Q: A tryptophan sits on a loop at the binding site of this target, a bacterial acetyltransferase of the GNAT family. What does an 83-residue minibinder put against it?

The target is: MATCTVRDLAAEDSIAELTDLLHRAYAELTADGMRYLASHQSTEMTAQRLVDATTIVAVDETGLLVGSISLAHPDAPNSYLDIYDRVGNSHFFMFGIEPSLQGSGIGTQLLERVEKLAFDLGADEIACDTAEHAHRLINWYTRLGYVEIGTVDWDIVNYKSVLLAKRLPRR

The starting binder is: MKKKIKNKKDGRKLRKEVRKFMKKLIKELGEEDFIIYFEDSIDEIVDEAMPIVIKKFPDFDEENLRQQVKILLYNLFAFLFMH

The predicted pose of the binder on its target:
């Protein structure tokens, strides 16, 4: 198993490096014909999406970012879906793992870390959304205790998103 | 003293206006032209939204509203086009 450190994103970390990681992580999921897939997110877009969120990274032995996950806090005002307005809800986004390290357990470590963070911040549940055709990812979340709680269709695009959520321990 | 968007209640009201604005702009330009415009001119898009937002949120700090509108637009764009 690769030796990686999981920690909070620091001020000295490069947002450009984080953006490049996200490009690589999402490149295999890029469907032909999608213009602004996660593999094309600008550095400015990355920076803006980090505002009012806590981001946790995985760093390898050489100091390179090899994993990332961002948590929107349960009280954050900038939710973009109605489901994320539920009392006690938190959600994660921008979850990416270096392709050569997928399946190594880093993703589970990152997810467990944001689940603990969400709990410590007072959330009752943690949620996410993903494309309905992302079957391997949905199955992976299901094995980790997430359940499908619905779908979202915005009427503007030709696909639906699946909503997944996990109940956090009671206080 | 001017309010700031700090909680989910006020955030939900702002999101409704931003979503309405974004849907209208996408319908006007079409998906492909909207994506190009968004990447090249996000600050102009925010500027177009602000008169509508200020009218609906007259007691709120404009700089805070602008920042929250920009964050919402980026997150909505990612949700719609980057999955």
């Amino acid at each position: 198993m690769a030796t990686c450190t999981v920690r909070d994103l620091a001020a000295e970390d490069s947002i450009a490096e984080l953006t490049d990681l996200l490009h690589r992580a999402y490149a295999e999921l890029t469907a032909d014909g999608m213009r602004y897939l996660a593999s094309h997110q600008s550095t400015e877009m990355t920076a803006q999406r980090l505002v009012d969120a806590t981001t946790i990274v995985a760093v390898d032995e050489t100091g390179l970012l090899v994993g990332s996950i961002s948590l929107a806090h349960p009280d954050a005002p900038n939710s973009y879906l109605d489901i994320y307005d539920r009392v006690g809800n938190s959600h994660f986004f921008m979850f990416g793992i270096e392709p050569s390290l997928q399946g190594s357990g880093i993703g589970t470590q990152l997810l467990e870390r944001v689940e603990k963070l969400a709990f410590d911040l007072g959330a009752d549940e943690i949620a996410c959304d993903t494309a309905e055709h992302a079957h391997r990812l949905i199955n992976w979340y299901t094995r980790l205790g997430y359940v499908e709680i619905g779908t979202v269709d915005w009427d503007i695009v030709n696909y639906k998103s699946v909503l997944l959520a996990k109940r956090l321990p009671r206080r | 003293m001017k309010k700031k968007i700090k909680n989910k209640k006020d955030g939900r009201k702002l999101r409704k206006e931003v979503r309405k604005f974004m849907k209208k702009l996408i319908k006007e330009l079409g998906e492909e032209d909207f994506i190009i415009y968004f990447e090249d001119s996000i600050d102009e898009i925010v500027d177009e939204a602000m008169p509508i937002v200020i009218k609906k949120f007259p007691d709120f700090d404009e700089e805070n509203l602008r920042q929250q509108v920009k964050i919402l637009l980026y997150n909505l764009f990612a949700f719609l086009f980057m999955h």

A: That residue, Trp154, meets the binder's first and fourth helices. The first helix also faces the target's acidic Asp82 and Asp85, while the fourth lies against its Met45, Arg49 and Tyr80. All structures and outcomes here are computed predictions, untested by experiment. Each mutant is compared with the parent sequence, the best design up to that point.

Q: Does the binder bind the target better with N7T?

A: No, it is predicted to bind about the same, so the parent sequence stays. In a binder loop, Asn7 only grazes the target's Asp75 and Pro77, and threonine grazes just Pro77. The position seems to contribute little.

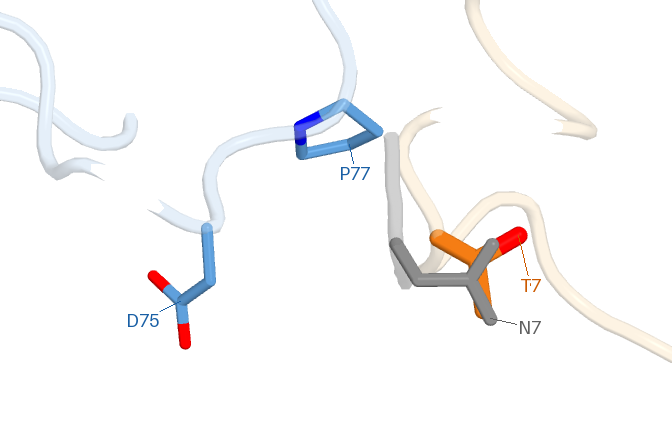
N7T near target Asp75 and Pro77, with the old side chain gray, the new one orange and target residues blue. These views use one predicted model apiece and draw its polar contacts as dashes; the text counts only contacts that most of the models share.

Q: Is the L80I mutant expected to keep, gain or lose binding?

A: It is likely to lose binding, and Leu80 stays. Both side chains reach from the fourth helix to target Trp154, and the backbone hydrogen bond to Tyr159 survives. Isoleucine even adds Ile156, so the local contacts do not explain the loss.

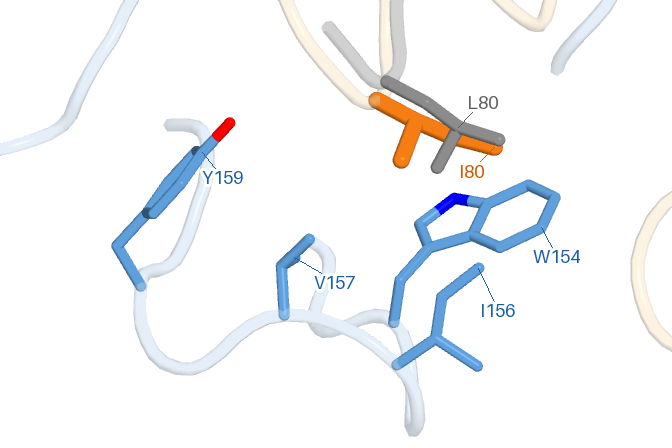
L80I with target Trp154, Ile156, Val157 and Tyr159.

Q: How would binding shift with I71V?

A: It would likely weaken, so the replacement is dropped. Ile71, on the fourth helix, spans the target's Val51 and Asn78. Valine is one carbon shorter and reaches only Asn78, probably giving up useful hydrophobic contact.

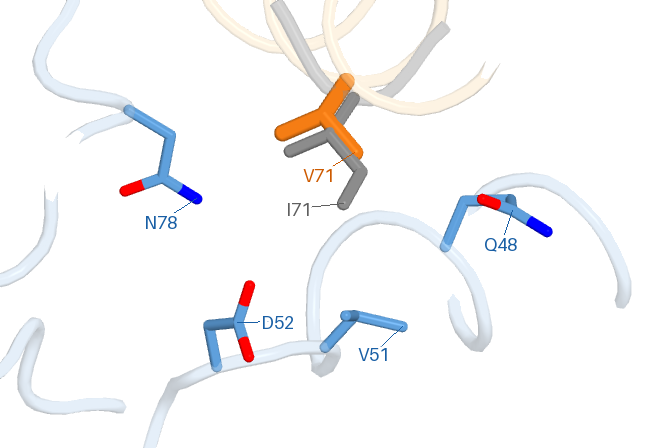
I71V with target Gln48, Val51, Asp52 and Asn78.

Q: Does R19K improve binding?

A: Yes, predicted binding is better, and this mutant becomes the parent sequence. On the first helix, lysine keeps arginine's contact with target Trp154 but loses its salt bridge to Asp82. Binder Ile35 also shifts from target Tyr36 to Leu37. Neither change clearly accounts for the gain.

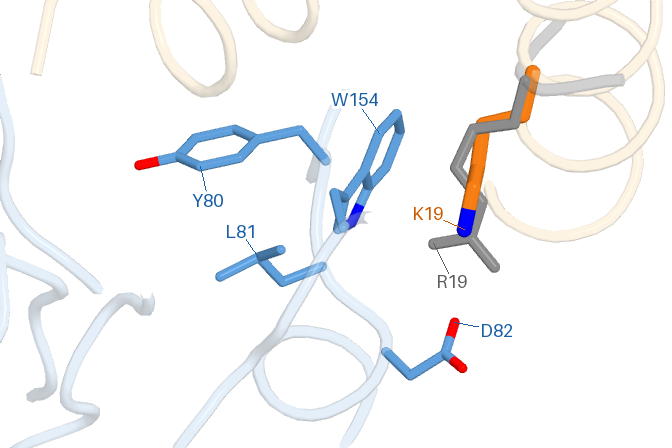
R19K with target Tyr80, Leu81, Asp82 and Trp154.

Q: Should Y74W keep, gain or lose binding?

A: It is expected to lose binding, so tyrosine remains. Tyr74, on the fourth helix, rests against the target's Glu44, Met45 and Gln48. Tryptophan loses Glu44, and binder Phe79 parts from target Trp154, suggesting that the larger ring disturbs how the helix sits.

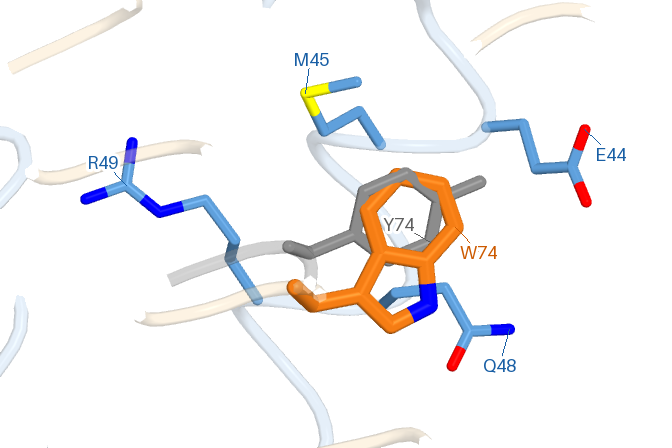
Y74W with target Glu44, Met45, Gln48 and Arg49.

Q: What would happen to binding with F79R?

A: It would probably weaken sharply, and Phe79 is retained. This fourth-helix ring nestles among the target's Tyr80, Leu81, Asp129, Val152, Trp154 and Ser161. Arginine gains a salt bridge to Asp129 but loses Leu81, Val152 and Ser161. A charge pair is apparently a poor trade for filling a largely hydrophobic pocket.

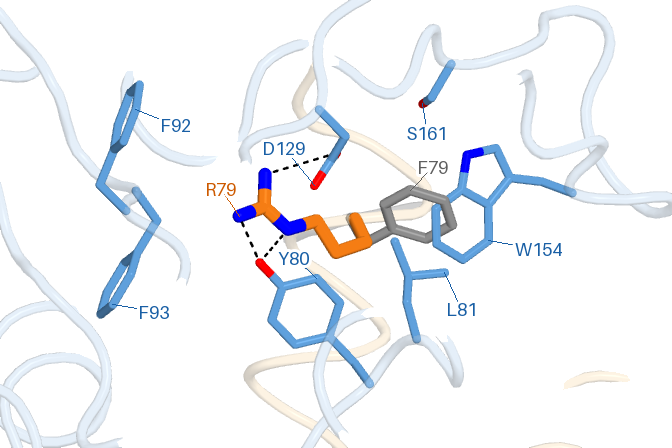
F79R with target Tyr80, Leu81, Asp129, Trp154 and Ser161.

Q: Does the binder do better with G11Q?

A: No, it is predicted to do far worse, so glycine stays. Gly11, on the first helix, lies just within reach of target Pro77. With glutamine, the binder cannot be placed reliably on the target. There may be no room for a long side chain, though no contacts are available to confirm that.

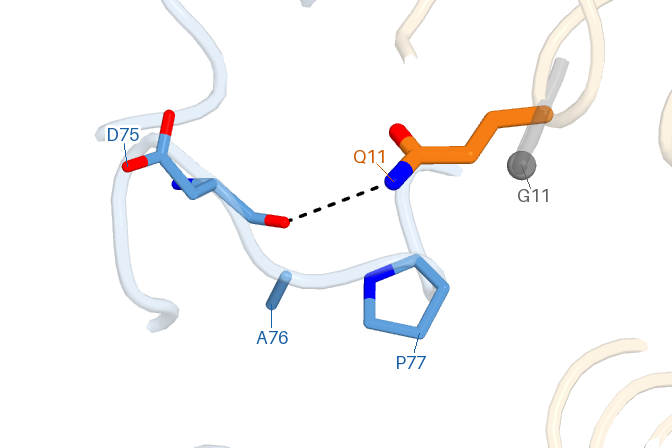
G11Q with target Asp75, Ala76 and Pro77.

Q: Is R12N likely to keep, gain or lose binding?

A: It is likely to lose binding and is set aside. At this first-helix position, both arginine and asparagine touch target Asp85. Removing a positive charge beside an acidic patch may be the cost.

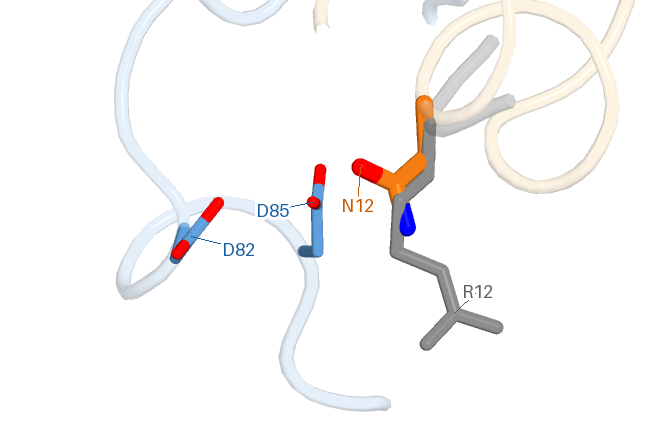
R12N with target Asp82 and Asp85.

Q: How would binding shift if the binder took on N75H?

A: It would probably strengthen, and N75H joins R19K in the parent sequence. Asn75, on the fourth helix, touches target Tyr80 and forms hydrogen bonds to Arg49 and the backbone of Asn78. Histidine gives up those bonds, lies against all three residues and also reaches Phe93. Its ring plausibly fills this partly aromatic space better.

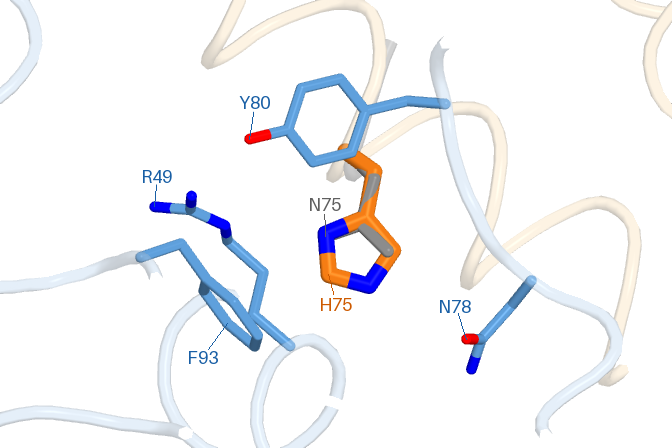
N75H with target Arg49, Asn78, Tyr80 and Phe93.

Q: Is binding better with Q68Y?

A: Yes, the prediction is better, and this replacement is carried forward too. Gln68, on the fourth helix, only skims the target's Asp52, Pro77 and Asn78. Tyrosine settles against Asp52 and Pro77 and forms a hydrogen bond to Asp52. A ring with a polar tip seems to suit this mixed surface.

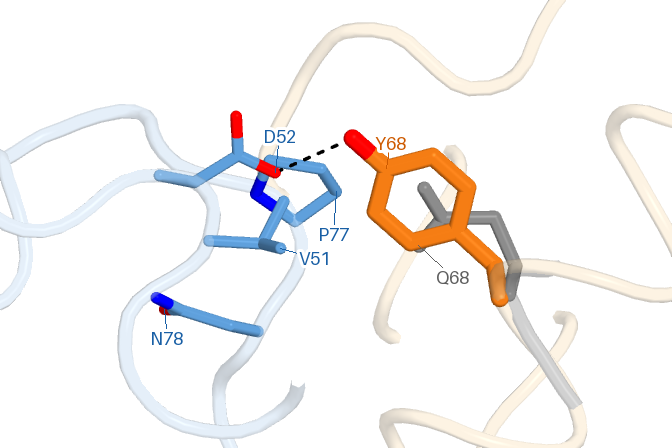
Q68Y with target Val51, Asp52, Pro77 and Asn78.

Q: Would the F81R mutant keep, gain or lose binding?

A: It is expected to lose a great deal, so Phe81 stays. At the end of the fourth helix, phenylalanine covers target Val157. Arginine moves to Leu37 and comes close to the target's Arg35. Lost hydrophobic contact and repulsion between positive charges probably both contribute.

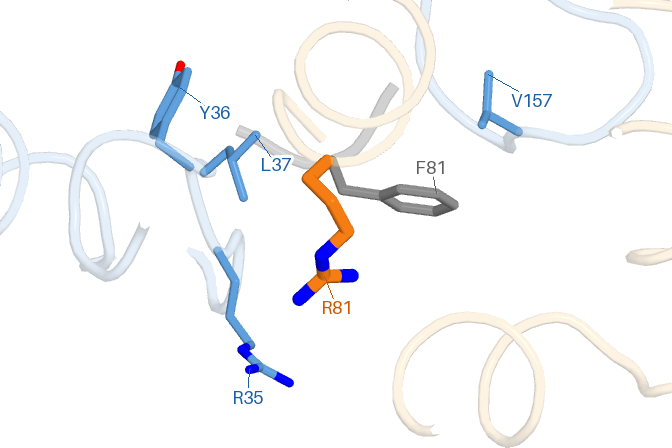
F81R with target Arg35, Tyr36, Leu37 and Val157.

Q: How would binding respond to K8F?

A: It would likely weaken, and lysine is kept. From the first helix, Lys8 forms hydrogen bonds to the target's backbone at Pro74, Tyr84, Arg86 and Asn89. Phenylalanine keeps the main-chain bonds to Asp75 and touches nearby residues, but loses those four partners, presumably because its ring has no equivalent of lysine's amino group.

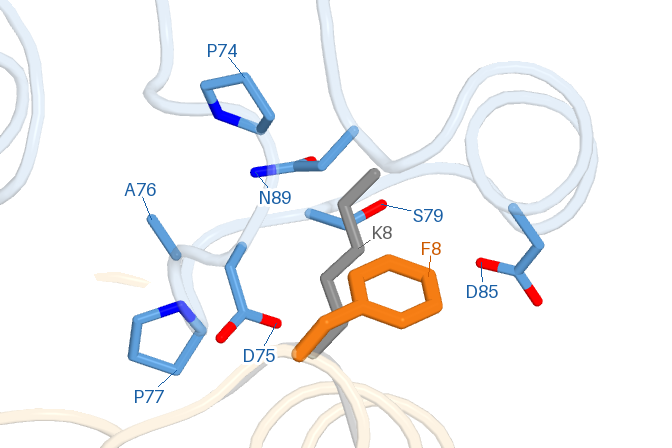
K8F with target Pro74, Asp75, Ser79, Asp85 and Asn89.

Q: Does R15L make the binder bind better?

A: No, predicted binding is far worse, so arginine remains. Arg15, on the first helix, makes salt bridges to target Asp82 and Asp85 and hydrogen bonds to Ser79. Leucine offers only nonpolar contact with Tyr80 and Leu81, and binder Lys8 loses some of its hydrogen bonds too. The acidic patch appears to need a positive partner here.

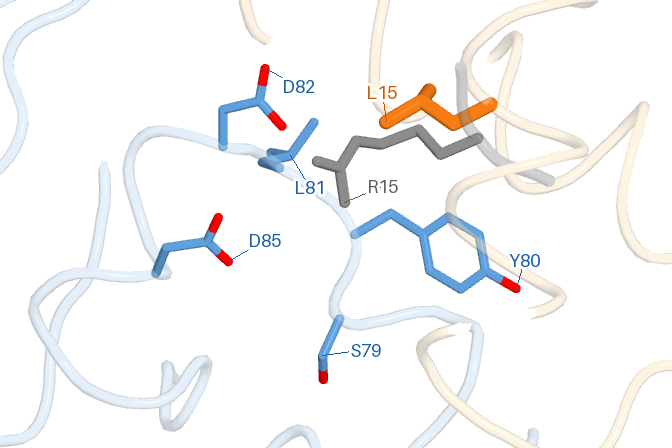
R15L with target Ser79, Tyr80, Leu81, Asp82 and Asp85.

Q: Is L72E expected to keep, gain or lose binding?

A: It is likely to lose binding and is not adopted. Leu72, on the fourth helix, leans on target Asn78, whereas glutamate only brushes the loop from Pro77 to Tyr80. Its charge finds no partner there, which may add to the cost of the looser fit.

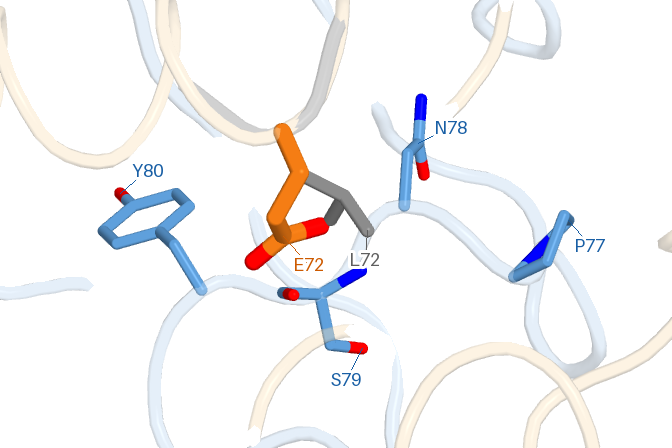
L72E with target Pro77, Asn78, Ser79 and Tyr80.

Q: How would binding change with E31R?

A: It would probably not shift, and the parent sequence stands. Glu31, on the second helix, forms a salt bridge with target Arg35, while arginine merely grazes Val157. New hydrogen bonds from binder His83 to target Asp129 and Ser161 may compensate, or the bridge may matter little.

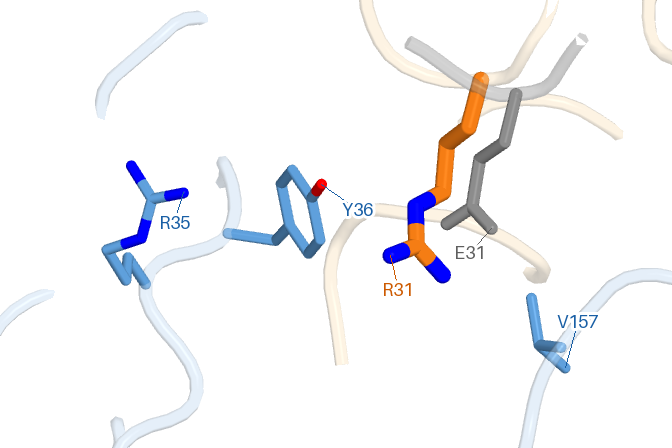
E31R with target Arg35, Tyr36 and Val157.

Q: Does M82L give better binding?

A: No, it is predicted to be about the same, so methionine stays. In the binder's tail, Met82 touches the target's Tyr36, Leu37, Ala38, Gln41 and Met45. Leucine retains the last three, which seems to be enough.

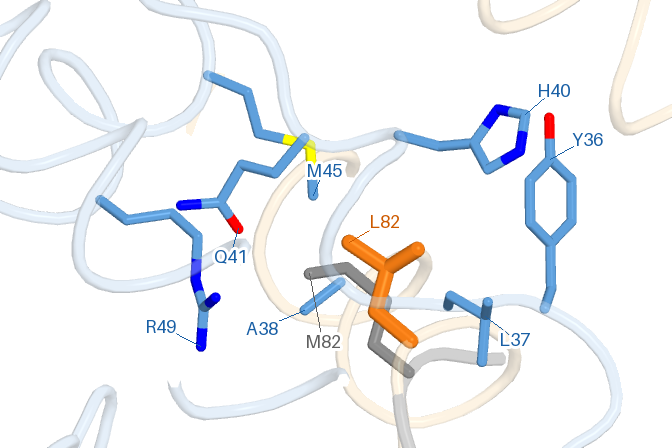
M82L with target Tyr36, Leu37, Ala38, Gln41 and Met45.

Q: Should the E39Y mutant keep, gain or lose binding?

A: It is likely to keep it, and the parent sequence is unchanged. Glu39, on the second helix, rests on target Tyr36. Tyrosine instead meets the target's Ser39 and His40, with a hydrogen bond to the His40 backbone, apparently an even exchange.

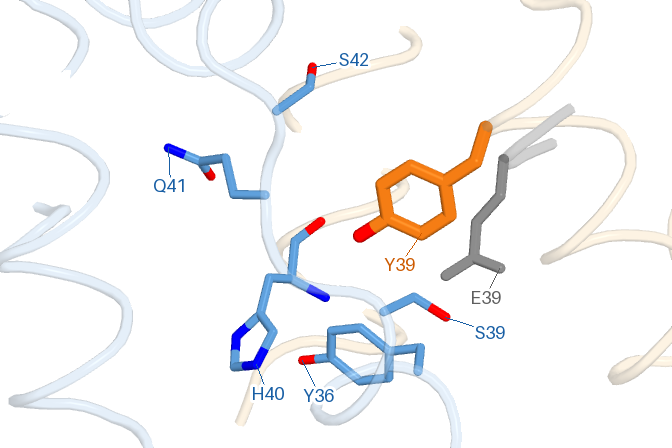
E39Y with target Tyr36, Ser39 and His40.

Q: Which design comes out best overall?

A: The one carrying R19K, Q68Y and N75H. It is predicted to bind far better than the starting binder, and its interface is modelled with confidence.

Its sequence is: MKKKIKNKKDGRKLRKEVKKFMKKLIKELGEEDFIIYFEDSIDEIVDEAMPIVIKKFPDFDEENLRQYVKILLYHLFAFLFMH

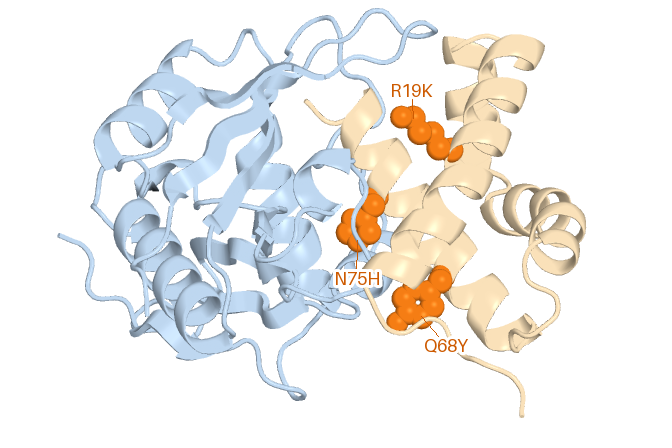
The final complex, with the target pale blue, the binder pale orange and the side chains from R19K, Q68Y and N75H as orange spheres.

Q: What does this target want from a binder?

A: The predictions favor hydrophobic and aromatic side chains along the binder's fourth helix: Phe79 in the pocket by target Tyr80 and Trp154, Phe81 on Val157, Ile71 on Val51 and Leu72 on Asn78. They also favor rings with polar groups, with binder His75 reaching target Phe93 and Tyr68 bonding to Asp52. Shape seems to count too, since the binder's Tyr74 does better than tryptophan and its Leu80 better than isoleucine.

On the first helix, they favor positive charge: Arg15 at the target's Asp82 and Asp85, Arg12 nearby, Lys8 bonding to the target's backbone, and lysine over arginine at position 19. Binder positions 7, 31, 39 and 82 each tolerate the one replacement tried. The predictions argue against putting charges in the hydrophobic contacts, adding a long side chain at binder Gly11, or removing the positive groups that face the target's acidic patch.